The target is ferredoxin from Planctomycetia.

Target sequence: MTAEWKYAIRLSDIPESGIAECVIDGRIVALFTVENTIQAVDGICPHQGGSLANGSLHGCVIRCPWHGWEYDIHTGQHQSIPSVCIETFGTRIVNGCVEVKLS

Starting nanobody, numbered sequentially like the target: QVQLQESGGGLVQAGGSLRLSCAASGSISNFDTMGWYRQAPGKQRELLASIYGETLTSYADSVKDRFTISRDNAKNTVYLQINSLKPEDTAVYYCNSEYIDERGDTYTYWGQGTQVTVSS

A model of the two together, with the target as the first chain:
């Protein structure tokens, strides 16, 4: 099956913080508005399941609110543990909406 | 009625650049989203770039390091800078826009297109 673009959220519904959580086909996705683009990652921290959308964003690094694990939002790479990486997804803007390409 | 008019296309050598413009005119002067598409002969129309507000953008992977979308909301005009052009970029380039009224109804507008031809 080819990955398809899926509706995520209306742009007008993204909070002023630039951080949103959405559910797409049963998957939780975190969206970050940064450097005039939107980045999408797996919304669930693989450590123990904390919501990354409830974390704190510093530059391009998202810090999980539960135990402080940190990920680069462009690559998904854990900032300290080389073997830990979260999935990232493509995004696009179509007709006032963000779409995400789940893989 | 709203009219979108593209300009800036033409014949260019491979490796060259063009700046496309899309001016909106008519009864609606503000749009939520503006975008650029292209269609080569025998192919489906392809989204290249979008801009929301003044600065929030997205790009297709095929063009993201070569094309830049920008917008002048005071002039209701969107631009597409297209660099490092290849013969594969030959197509009709279209702008579109979306307006959402106070009732939540969505209106989508398309320009007539501007031809870009890249010679090898």
């Amino acid at each position: 099956m080819t990955a398809e673009w899926k509706y995520a959220i209306r742009l007008s519904d993204i909070p002023e913080s630039g951080i949103a959580e959405c559910v797409i086909d049963g998957r939780i996705v975190a969206l970050f508005t940064v450097e005039n683009t939107i980045q999408a990652v797996d919304g669930i921290c693989p450590h123990q399941g904390g919501s990354l959308a409830n974390g704190s964003l510093h530059g391009c690094v998202i810090r999980c609110p539960w135990h402080g694990w940190e990920y680069d939002i462009h690559t998904g790479q854990h900032q300290s543990i080389p073997s830990v990486c979260i999935e990232t997804f493509g995004t696009r803007i179509v007709n006032g909406c963000v779409e995400v390409k789940l893989s | 009625q709203v009219q979108l008019q593209e300009s800036g296309g033409g014949l260019v050598q491979a490796g060259g650049s063009l700046r496309l413009s899309c001016a909106a005119s008519g009864s609606i002067s503000n749009f939520d989203t503006m975008g650029w598409y292209r269609q080569a002969p025998g192919k489906q129309r392809e989204l290249l770039a979008s801009i929301y507000g003044e600065t929030l953008t997205s790009y297709a992977d095929s063009v993201k390091d070569r094309f830049t979308i920008s917008r002048d909301n005071a002039k209701n005009t969107v631009y597409l800078q297209i660099n490092s052009l290849k013969p594969e970029d030959t197509a009709v380039y279209y702008c579109n826009s979306e307006y959402i009224d106070e009732r939540g109804d969505t209106y989508t507008y398309w320009g007539q297109g501007t031809q870009v031809t890249v010679s090898s």

Every structure here is computed, and every verdict on binding comes from a prediction, not a measurement.

We begin with S50I, and its predicted effect on binding is strongly unfavorable. The binder's S50, in CDR2, rests against the target's I93 and hydrogen-bonds to its backbone. Isoleucine adds bulk and cannot make that bond, which may be why the candidate finds no reliable pose.

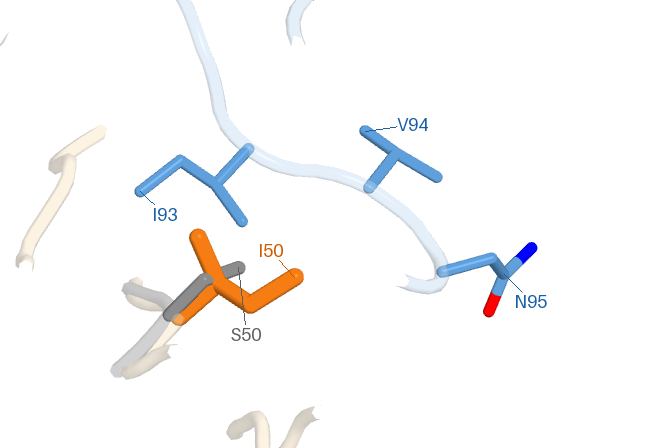
S50I laid onto the earlier pose near target I93, V94 and N95, with the old side chain gray, the new one orange and target residues blue. Only one of the repeated predictions is pictured each time, with dashes for its possible hydrogen bonds; the description keeps to bonds found in a majority of the models.

Against the current lead, still our starting design, Y52F is predicted to make a poorer binder. Either ring at this CDR2 position leans on the target's L11. The hydroxyl is the only difference, but the contacts don't reveal why it matters.

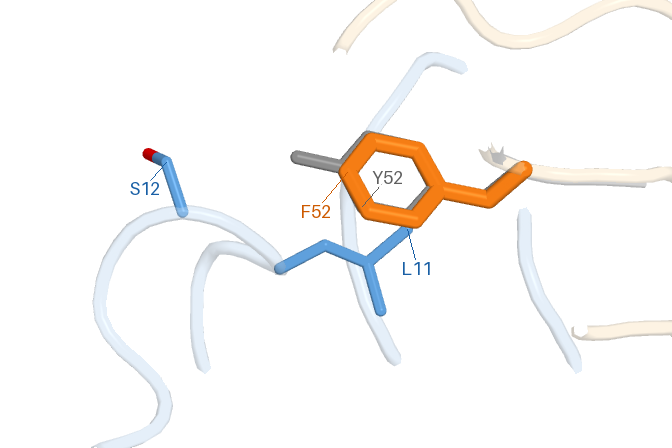
Y52F beside target L11 and S12.

Next comes T57H, which is expected to bind more tightly than the current lead. In CDR2, T57 pairs backbone to backbone with the target's N36. Histidine keeps that pairing, adds a hydrogen bond to the N36 backbone, and lies against target N36 and T37. A polar ring that can both bond and cover surface probably suits this spot. We carry H57 forward.

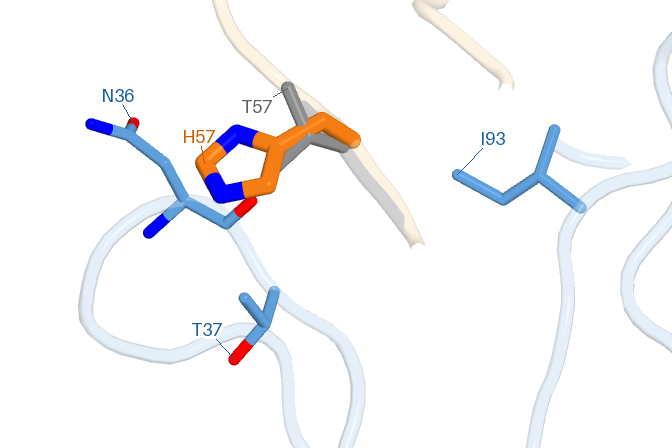
T57H with target N36, T37 and I93.

With L56V+H57V+E98M, predicted binding is much weaker, and no dependable pose emerges. In the current lead, L56 of CDR2 nestles among the target's N36, T37, I38 and I93, while E98 of CDR3 touches target N95 and hydrogen-bonds to the G96 backbone. The mutations shorten the leucine, remove the histidine ring and replace a carboxylate with a nonpolar chain. Any of these could be responsible.

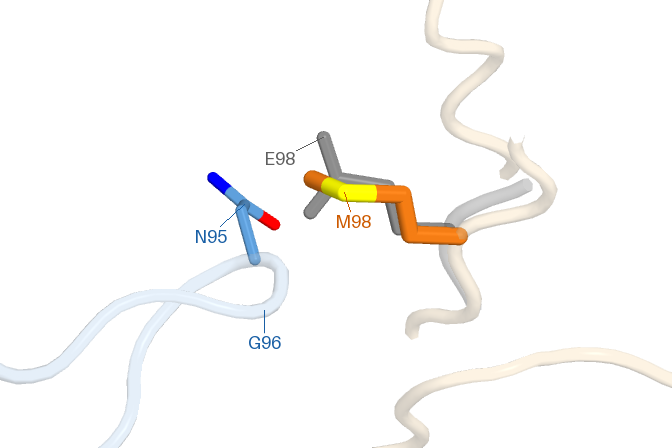
E98M laid onto the earlier pose near target N95 and G96.

For T33G, the computed effect is highly unfavorable. This CDR1 threonine sits against the target's N95 and hydrogen-bonds to the G96 backbone, whereas glycine makes no lasting contact. The binder's Y52 gains contact with target G96 and its L56 with L11, but its S50 stops packing against I93. Removing the side chain seems to unsettle the surrounding fit.

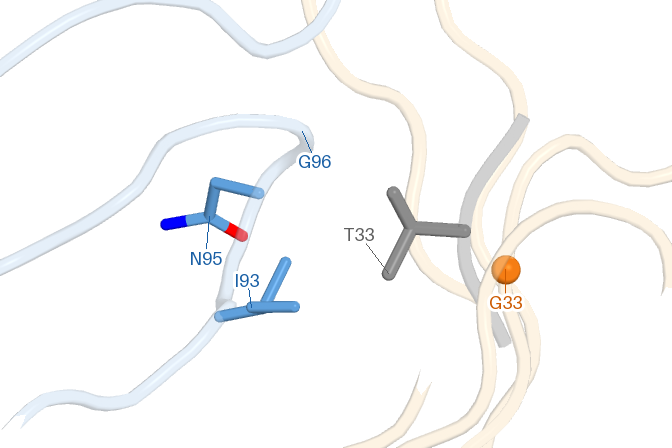
T33G with target I93, N95 and G96.

Y52M is predicted to leave us with a far poorer binder than the current lead. Methionine still reaches the target's L11, so the contacts alone don't explain the drop. Perhaps a flexible chain cannot reproduce the shape of tyrosine's flat, polar-tipped ring.

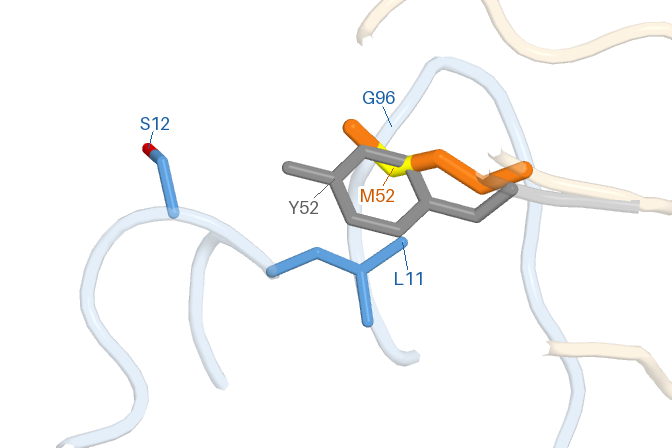
Y52M near target L11, S12 and G96.

Now take T106V, expected to bind about as tightly as the current lead. In CDR3, T106 has no persistent contact with the target, and valine only grazes the target's R10. Trading a hydroxyl for a methyl at the fringe apparently matters little, and threonine stays.

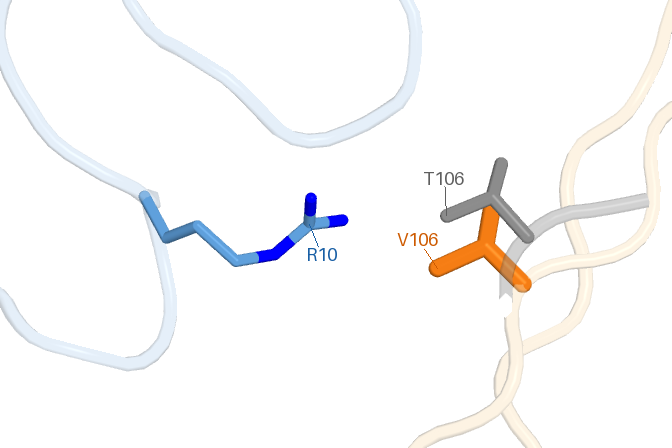
T106V near target R10.

In the T33V variant, modelled binding is about as strong as in the current lead. Valine gives up threonine's contacts with target N95 and G96 and meets I93 instead, while the binder's framework L47 reaches target R92. Set beside glycine, this suggests that a small branched side chain matters more here than the hydrogen bond. We keep T33.

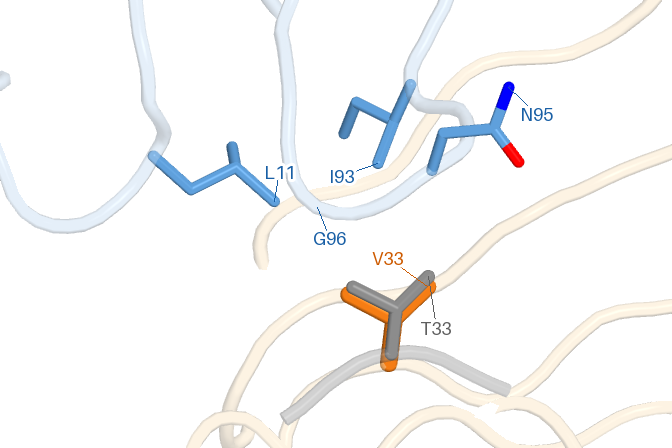
T33V among target L11, I93, N95 and G96.

S50N+E102S+T108H has a favorable predicted effect and becomes the current lead. Asparagine preserves serine's packing and backbone hydrogen bond with the target's I93. In CDR3, position 102 makes no lasting contact before or after, while position 108 goes from brushing target N95 to hydrogen-bonding with it.

Elsewhere, the binder's L47 settles against target V94, its T33 loses the bond to G96, and its E98 stops packing on N95. The new histidine bond is a plausible contributor, but we cannot credit any single mutation.

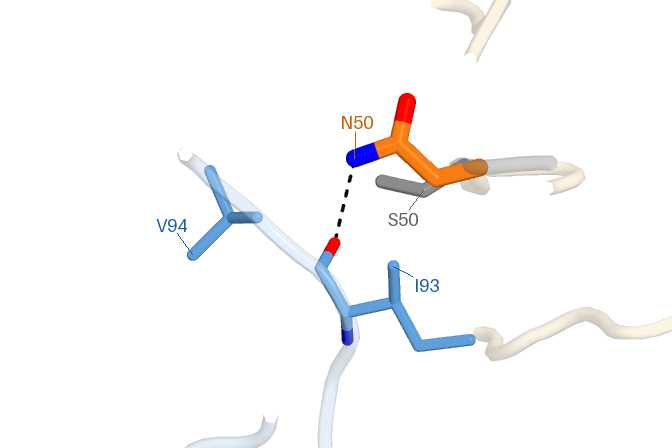
S50N beside target I93 and V94.

Against this new lead, T106V is predicted to make a better binder. The binder's T106 now lies against the target's N95, and valine does the same. With the position engaged, a nonpolar side chain of similar shape may be easier to bury. Notice that a mutation that was neutral earlier helps in a different background. V106 is carried forward.

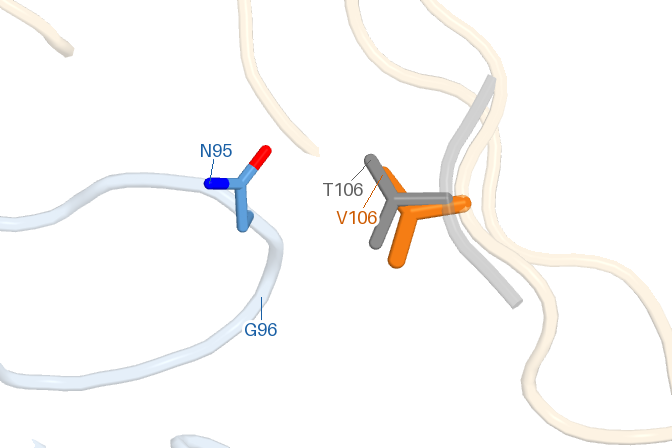
T106V with target N95 and G96.

We turn to Y52I, expected to bind far more loosely than the current lead. Isoleucine leaves the target's L11 for I93, and the binder's L56 picks up L11. Meanwhile, binder N50, L56 and S58 lose their packing against target I93, I38 and R92, respectively. Tyrosine may therefore help hold the rest of CDR2 in position.

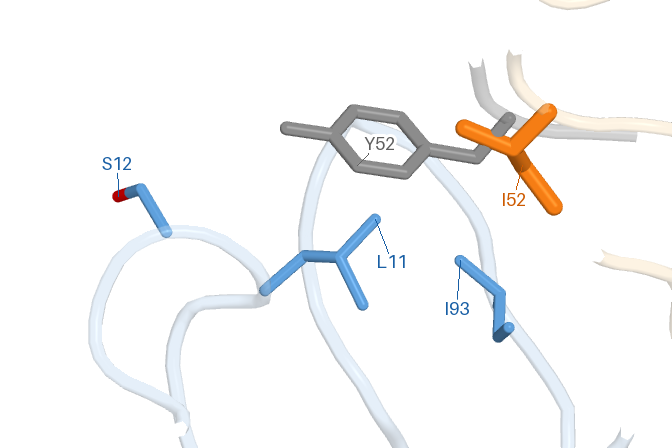
Y52I near target L11, S12 and I93.

With H108R, the computed association is much weaker than in the current lead. Both side chains hydrogen-bond to the target's N95, so that contact doesn't account for the loss. Arginine's length and positive charge may fit less well than the compact ring.

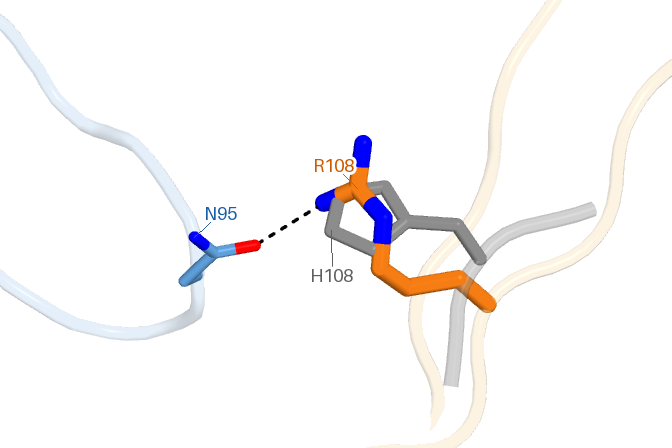
H108R beside target N95.

The predicted effect of V106Y is sharply unfavorable. Where valine fits against the target's N95, tyrosine brings a large ring, and the candidate has no trustworthy pose. Crowding is a reasonable guess, since the smaller threonine and valine are both accommodated.

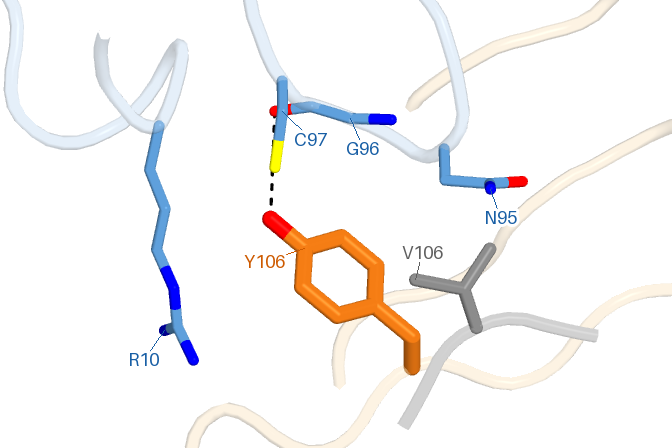
V106Y among target R10, N95, G96 and C97.

Tried against the current lead, Y52M is again predicted to make a much poorer binder. Tyrosine rests on the target's L11, and this time methionine yields no convincing pose. In either background, hydrophobicity alone appears insufficient here.

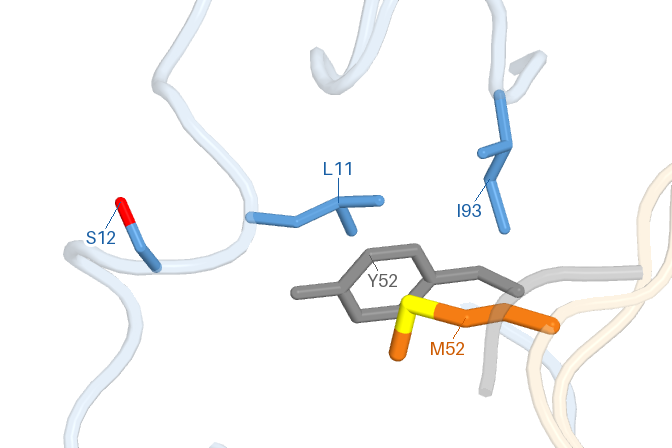
Y52M near target L11, S12 and I93.

Consider I100L, which is expected to bind about as well as the current lead. In CDR3, isoleucine just skims the target's G96, and leucine lies more fully against it. That added contact brings no evident benefit, so I100 remains.

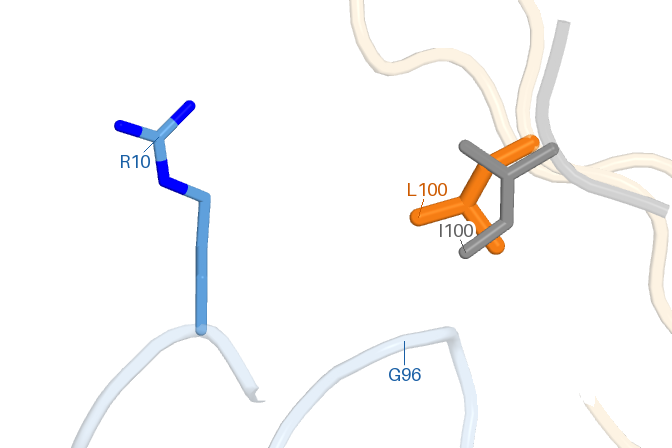
I100L near target R10 and G96.

In the S58G variant, predicted binding is far weaker. The binder's S58, in CDR2, sits against target R92 and I93 and hydrogen-bonds to the I93 backbone. Glycine removes the side chain and makes the chain more flexible, either of which could explain why no reliable pose is found.

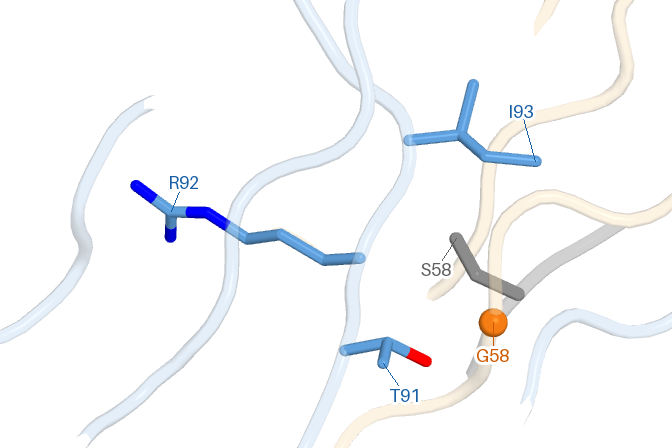
S58G laid onto the earlier pose near target T91, R92 and I93.

The best design overall is thus S50N+T57H+E102S+T106V+T108H. It is predicted to bind far better than the start, with a confidently modelled interface.

Final sequence: QVQLQESGGGLVQAGGSLRLSCAASGSISNFDTMGWYRQAPGKQRELLANIYGETLHSYADSVKDRFTISRDNAKNTVYLQINSLKPEDTAVYYCNSEYIDSRGDVYHYWGQGTQVTVSS

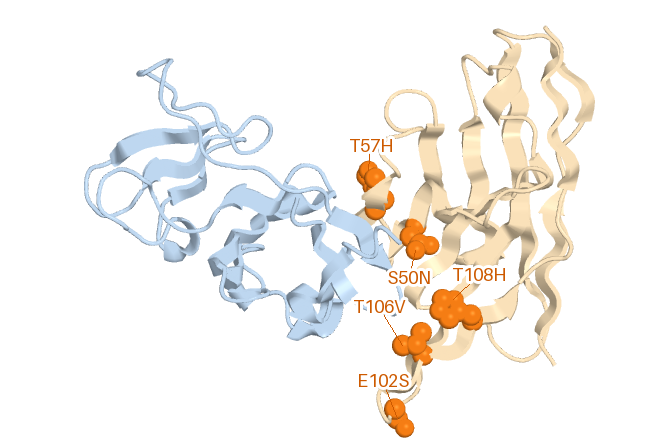
The whole final complex, with the target pale blue, the binder pale orange and side chains that differ from the start as orange spheres.

So what does this target want? The predictions favor an interface carried mainly by CDR2. Small polar side chains, N50 and S58, hydrogen-bond to the backbone of target I93. The binder's T55 and H57 bond with target N36, its L56 covers the patch around I38 and I93, and its Y52 rests on L11, where tyrosine outperforms every replacement tried.

Around the target's N95 and G96, the predictions favor compact CDR3 partners: valine at 106 for packing and histidine at 108 for hydrogen bonding, alongside E98, which bonds to the target backbone. Framework L47 adds contact with target V94, and binder position 33 does well with threonine or valine.

They disfavor glycine at binder positions 33 and 58, isoleucine at 50, any tested substitute for Y52, tyrosine at 106, arginine at 108, and the combination L56V+H57V+E98M. Keeping a contact is not always enough, because the shape and chemistry of the side chain making it also appear to count.